Editing an antibody Fv against a Prochlorococcus TIR domain

The target is a TIR domain from Prochlorococcus: MDKDSRKLTEEAWLICPNWTEVRRFTKNRNNKDKFFEYMFVDSGIVVGSNGESPPFMKTRKEIKIEDARKEYQQLITSGWQVTEPKW

The starting Fv, numbered sequentially along each chain: VH: EVQLVQSGAEVKKPGASVKVSCKASGYTKTPSMDHWVRQAPGQGLEWIGGILPVIGLAYYRRKFQGRVTMTADTSTSTVYMELSSLRSEDTAVYYCAREEQRPGSPVSAFHYWGQGTLVTVSS VL: DVQVTQSPSSLSASVGDRVTITCRSSQSSPLSIENFNVSWYLHKPGKAPQLLIYDISKRASGVPDRFSGSGSGTDFTLTISSLQPEDFATYYCLQNLLFEDTFGQGTKVEIK

Folding the sequences together gives this model.
Amino acid sequence: MDKDSRKLTEEAWLICPNWTEVRRFTKNRNNKDKFFEYMFVDSGIVVGSNGESPPFMKTRKEIKIEDARKEYQQLITSGWQVTEPKW
Amino acid sequence: EVQLVQSGAEVKKPGASVKVSCKASGYTKTPSMDHWVRQAPGQGLEWIGGILPVIGLAYYRRKFQGRVTMTADTSTSTVYMELSSLRSEDTAVYYCAREEQRPGSPVSAFHYWGQGTLVTVSS
Amino acid sequence: DVQVTQSPSSLSASVGDRVTITCRSSQSSPLSIENFNVSWYLHKPGKAPQLLIYDISKRASGVPDRFSGSGSGTDFTLTISSLQPEDFATYYCLQNLLFEDTFGQGTKVEIK
């Protein structure tokens, strides 16, 4: 698997440049729309050093997977970094 | 469960400051955010700002920026809101609320509310 | 700042009526639409507000099943399927952003 591209159809995490917030991308596997795939995009606040504590997750939206990919790339372009849960 | 208990009513003159406290009692295991919300006479609910005590992060609605300060004392499970340069339109009931993410939930909500504190600003 | 508009501002209804209250998020600034969720609160005079619905459609503990929430995008609804005498209150939607929470202006429900 190409670890650098990180598959957006699975769970993926981004952390902002100043390490205050995270974004989580997960596929909505319970969606039954026969024309489109959807992802959840969740936002949370970092509450521990180095990502070792679960973030305080506050918001969720559900959007089409192509829109989630666009948002993911916009965040990367804005300096967000790939991260992984360590908790 | 958590119970939020606020300090008592205050009467203030224009230009003064007020500091309202909100003490949590009961079990609090996970990080939570505490918020201040007010209702002026004849008006709806208005969010003022919030604080995440575990990291000391506070943030405020723009119209209150510069007049409000939120702090937390984690040793007493108490959060405070101080509003300065009071005006008559700051007369309101001030509520604290606790935002929690429930186990297994992807989002949070204001699950607990204090009883409210009436602040009256009059000359 | 994001604006949140409820409709209607007030209504009168009879016991047993179906009541629908809507909440719309607007973009009143040049910022793009941010990730958010919606919750609903009941507020009676002299009492603290009470959580009814969170995560758009989930009932808080102890909330009767006549209360339901739905919506997507920028449009959300609270429905009371059969209005009861104790449902006389003002109802607020709350839009939660990560660092900004905004109440709608409220909907006063009066029993006829």

All structures and changes in binding here are computed predictions, not measurements.

Q: Heavy V107 rests against target K58, T59 and R60, while light N35 hydrogen-bonds to target V41 and S43. How does heavy V107I + light N35V change affinity?

A: It probably changes little, so the start remains the working design. Heavy I107 packs only against target R60, and light V35 loses both hydrogen bonds. The contacts do not explain why this is tolerated.

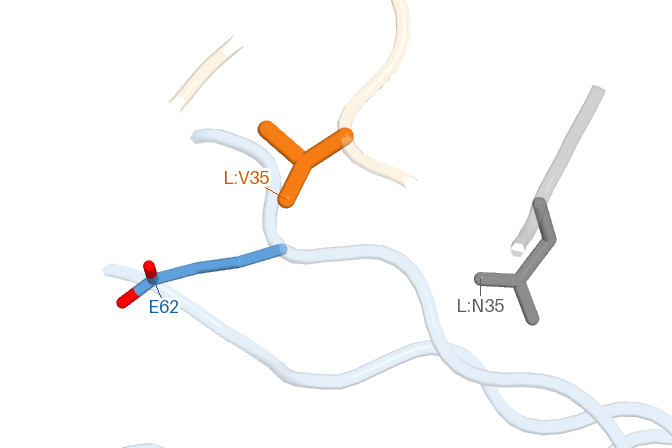
Light N35V near target E62, with the old binder overlaid on the new pose: old side chain gray, new orange, target blue. Dashes in these pictures mark polar contacts in a single prediction; some don't hold up in repeat predictions, and the text doesn't count them.

Q: Heavy S32 grazes target F56. Will the target be bound less tightly after heavy S32H?

A: No, predicted binding is similar, and the edit is dropped. Histidine also just skims the ring, so its extra bulk probably adds little.

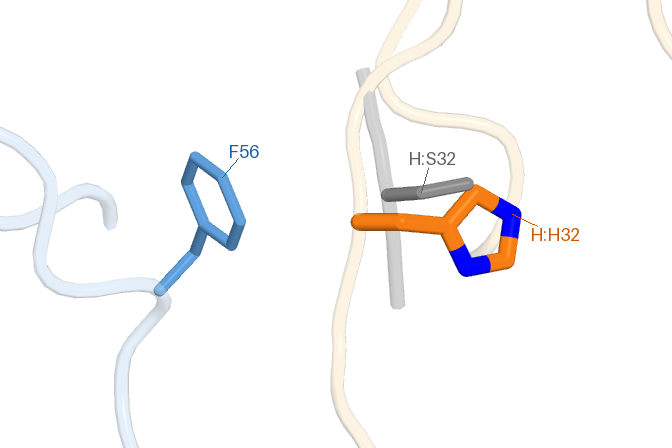
Heavy S32H beside target F56.

Q: Heavy S108 touches target F56 and pairs backbones with target K58, while light N37 touches target T59. Is heavy S108Y + light N37Q affinity-enhancing, affinity-reducing or neutral?

A: Affinity-reducing, as modelled, and neither edit stays. The tyrosine lies along target F56, M57 and K58, and the glutamine bonds to target R60. However, the backbone pairing disappears and heavy Q101 loses target M57. Crowding by the ring is plausible, though the edits are not separated.

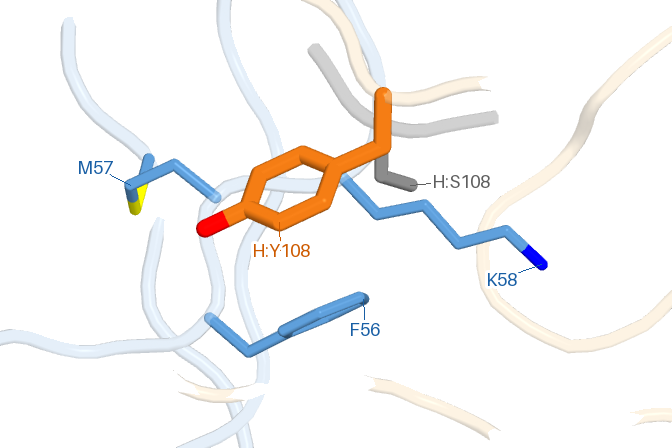
Heavy S108Y with target F56, M57 and K58.

Q: Heavy V107 lies along target K58 to R60, while light I56 has no lasting contact. What does heavy V107T + light I56R do to affinity?

A: It probably raises it, and both edits enter the working design. The threonine touches target T59, the arginine finds no steady partner, and hydrogen bonds from heavy S108 and light N35 vanish. These contacts neither explain the gain nor single out an edit.

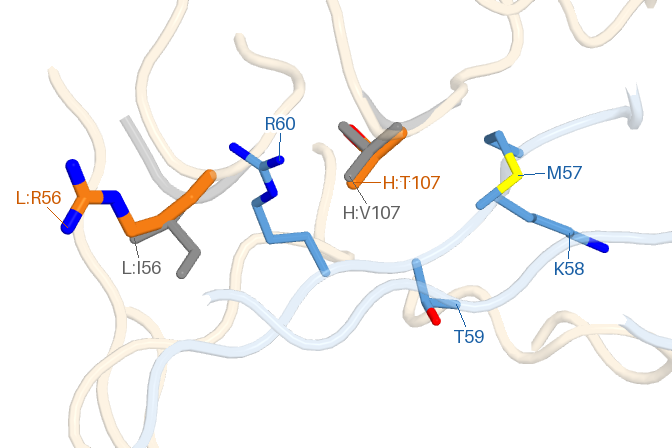
Heavy V107T + light I56R with target M57, K58, T59 and R60.

Q: The backbone of light L97 hydrogen-bonds to target K58. Will light L97I loosen binding?

A: Yes, greatly, by prediction, so leucine stays. The bond disappears, and neighboring light L98 loses target E21 and S43. Isoleucine branches right beside the backbone, which may distort this loop.

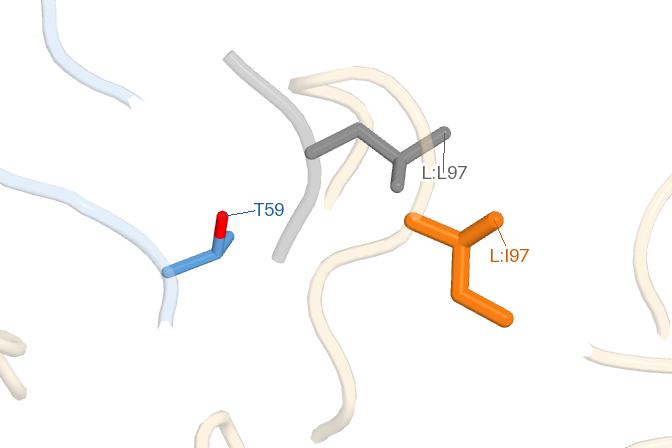
Light L97I near target T59.

Q: Light E34 pairs backbones with target E62, their negative charges close together. How should light E34D be classified?

A: As neutral in the model, and it is not kept. The pairing goes, while light N37 gains a bond to target R60. Aspartate is shorter but still negative, so any repulsion probably persists.

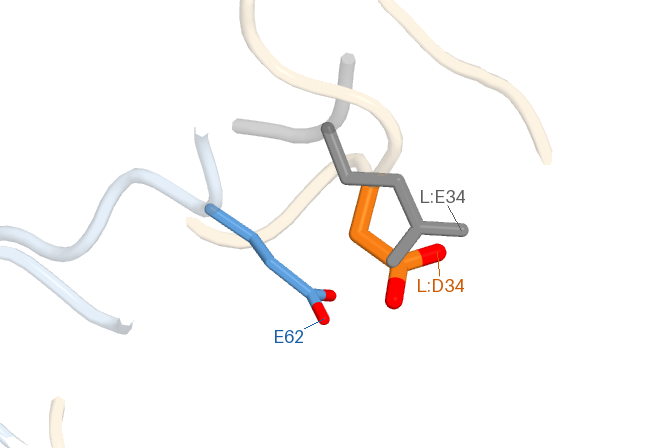
Light E34D beside target E62.

Q: Light F36 rests against target F40 and R60, pairing backbones with the latter. How does light F36V affect affinity?

A: It probably leaves it unchanged, and phenylalanine stays. Valine retains only the packing against target R60. A new bond from light N37 to that residue's backbone may compensate.

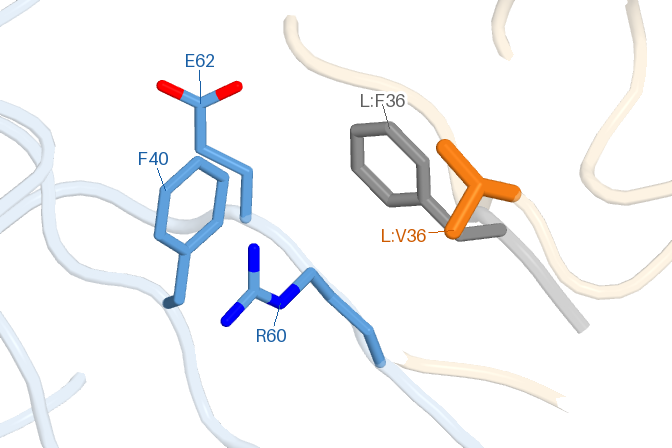
Light F36V with target F40, R60 and E62.

Q: Light I33 touches target Y38 and E62, sharing a backbone hydrogen bond with the latter. Will the target be held less tightly after light I33T?

A: No, tighter binding is predicted, and the edit joins the working design. Threonine sits against target K61 and I63 instead, and the charge of light E34 is no longer near target E62. The smaller, polar residue may let the loop settle with less repulsion.

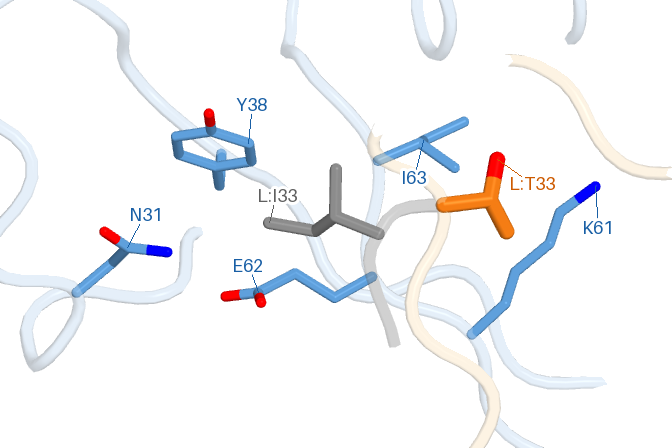
Light I33T with target Y38, K61, E62 and I63.

Q: Light S32 skims target Y38, E62 and K64, while light F36 engages target F40 and R60. Is light S32D + F36P enhancing, reducing or neutral?

A: Strongly affinity-reducing, as computed, and the pair is discarded. Neither new residue holds a contact. Proline lacks a backbone amide hydrogen and restricts loop shape, which could break the pairing with target R60, though aspartate may also contribute.

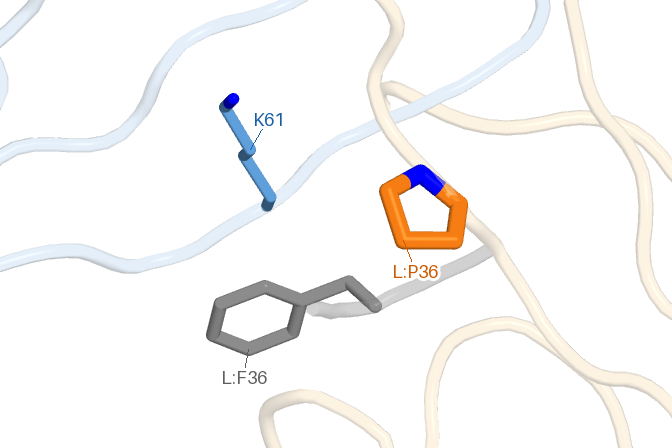
Light F36P near target K61, with the old binder overlaid on the new pose.

Q: Light S32 still only brushes the target. How does light S32I change affinity?

A: Probably very little, so serine stays. Isoleucine reaches target K61, and light T33 bonds to the backbone of target E62. The charge of light E34 approaches that glutamate again, perhaps cancelling the gains.

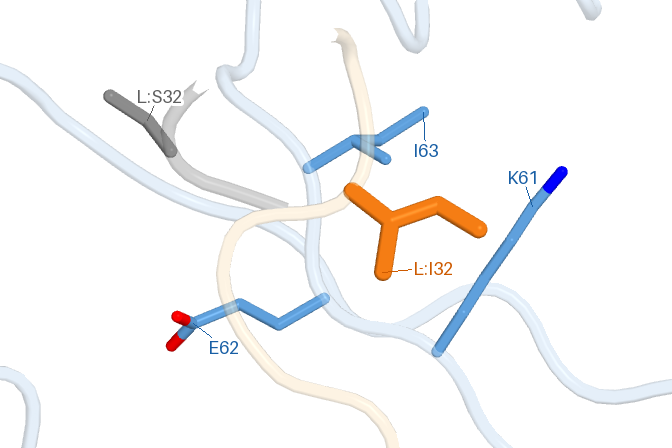
Light S32I with target K61, E62 and I63, the old binder overlaid on the new pose.

Q: Light E34 holds target E62 backbone to backbone. Will light E34I weaken binding?

A: No, it is expected to be about equally tight, and the edit is set aside. Isoleucine keeps the same bond, suggesting that the side chain matters little here.

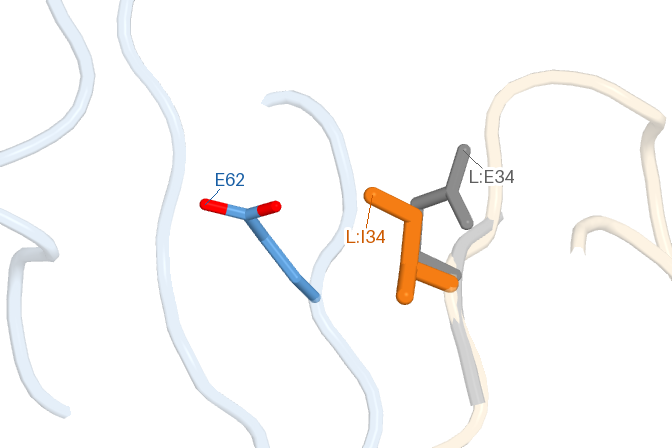
Light E34I beside target E62.

Q: Light N35 now only grazes target R60 and K61. Which way does light N35I move affinity, if at all?

A: It is predicted to be affinity-enhancing and enters the working design. Isoleucine makes the same faint contacts, so these do not explain the gain. Its preference for an extended backbone might steady the loop, although valine, paired with another edit in the first round, brings no benefit.

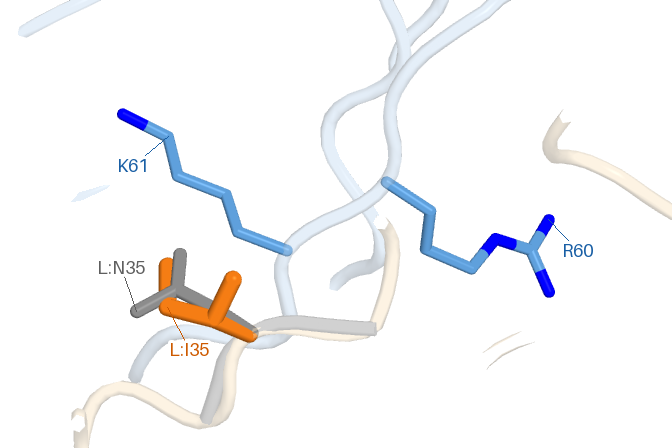
Light N35I with target R60 and K61.

Q: Light S32 now touches target K64, and light L97 bonds to target K58. What does light S32N + L97D do to affinity?

A: It probably leaves it about level, and neither edit is kept. Both new residues preserve those contacts, which may explain the tolerance, although light N96 loses its bond to target K58.

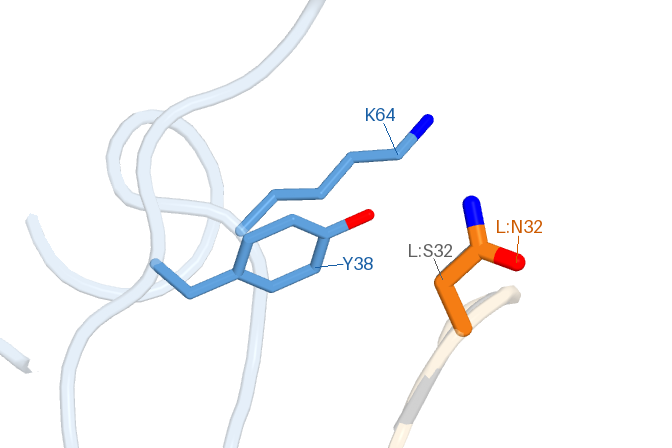
Light S32N with target Y38 and K64.

Q: Light N37 touches target T59 and hydrogen-bonds to the backbone of target R60. Will binding be looser after light N37L?

A: Yes, far looser in the prediction, so asparagine stays. Leucine packs against target R60 and bonds to it through its backbone, but light S32, T33 and E34 lose their previous contacts. Removing the side-chain amide probably shifts the loop, and new salt bridges to target K61 and E62 do not compensate.

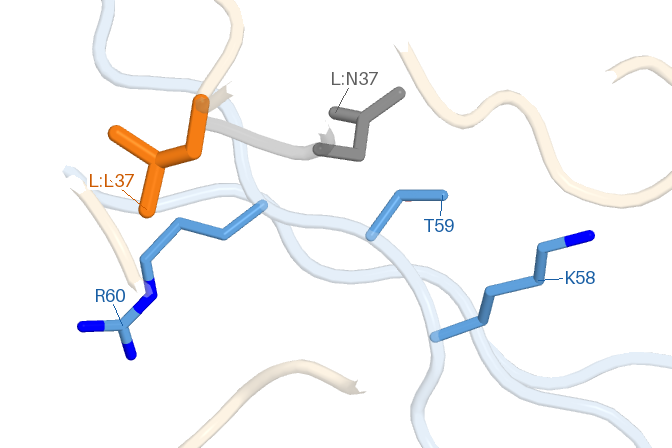
Light N37L with target K58, T59 and R60.

Q: Light L97 offers its backbone to target K58. Is light L97D alone enhancing, reducing or neutral?

A: Neutral, as modelled, and the working design stands. Aspartate preserves the bond. Like leucine, it is unbranched at its first side-chain carbon, suggesting that shape matters more here than hydrophobicity.

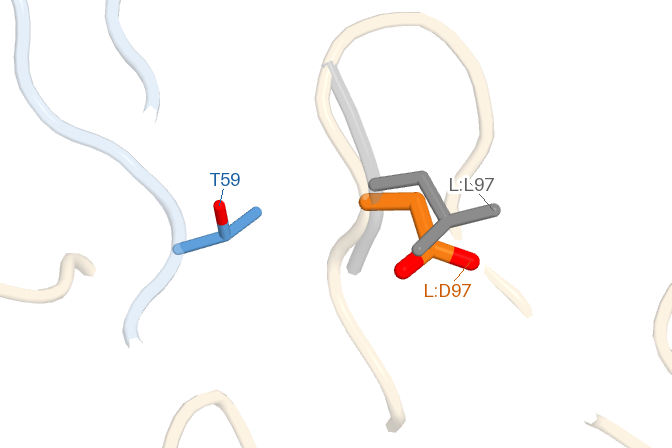
Light L97D near target T59.

Q: Heavy I55 rests on target V47, while light I35 skims target R60 and K61. How does heavy I55F + light I35T change affinity?

A: It probably lowers it sharply, and both edits are dropped. Phenylalanine additionally reaches target G48, and threonine remains marginal. Heavy M33 loses target I45, and light N96 its bond to target K58. The ring's bulk, the loss of the favorable light I35, or both could be responsible.

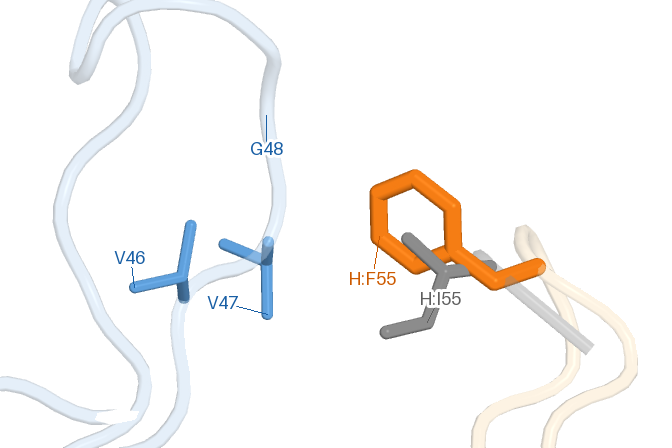
Heavy I55F with target V46, V47 and G48.

The best design, predicted to bind far better than the start, carries heavy V107T and light I33T + N35I + I56R: VH: EVQLVQSGAEVKKPGASVKVSCKASGYTKTPSMDHWVRQAPGQGLEWIGGILPVIGLAYYRRKFQGRVTMTADTSTSTVYMELSSLRSEDTAVYYCAREEQRPGSPTSAFHYWGQGTLVTVSS VL: DVQVTQSPSSLSASVGDRVTITCRSSQSSPLSTEIFNVSWYLHKPGKAPQLLIYDRSKRASGVPDRFSGSGSGTDFTLTISSLQPEDFATYYCLQNLLFEDTFGQGTKVEIK

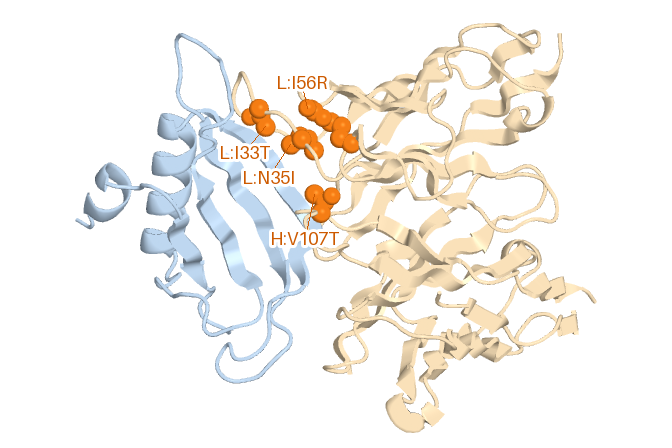
The final complex, target pale blue and binder pale orange, with side chains that differ from the start as orange spheres.

The predictions favor hydrophobic cover for target I45, V47 and F56, supplied by heavy M33, L52, V54 and I55 and light F99. Target K58 takes salt bridges from acidic heavy E99 and light D101, plus hydrogen bonds from the backbones of heavy S108 and light L97 and L98.

Along target T59 to I63, they favor backbone pairing through light 34 and 36, supported by threonine at light 33, isoleucine at light 35 and asparagine's amide at light 37. Heavy T107 and light R56 are favored as a pair. They argue against isoleucine at light 97 and leucine at light 37 and, on evidence from paired edits only, against proline at light 36 and large rings at heavy 55 or 108.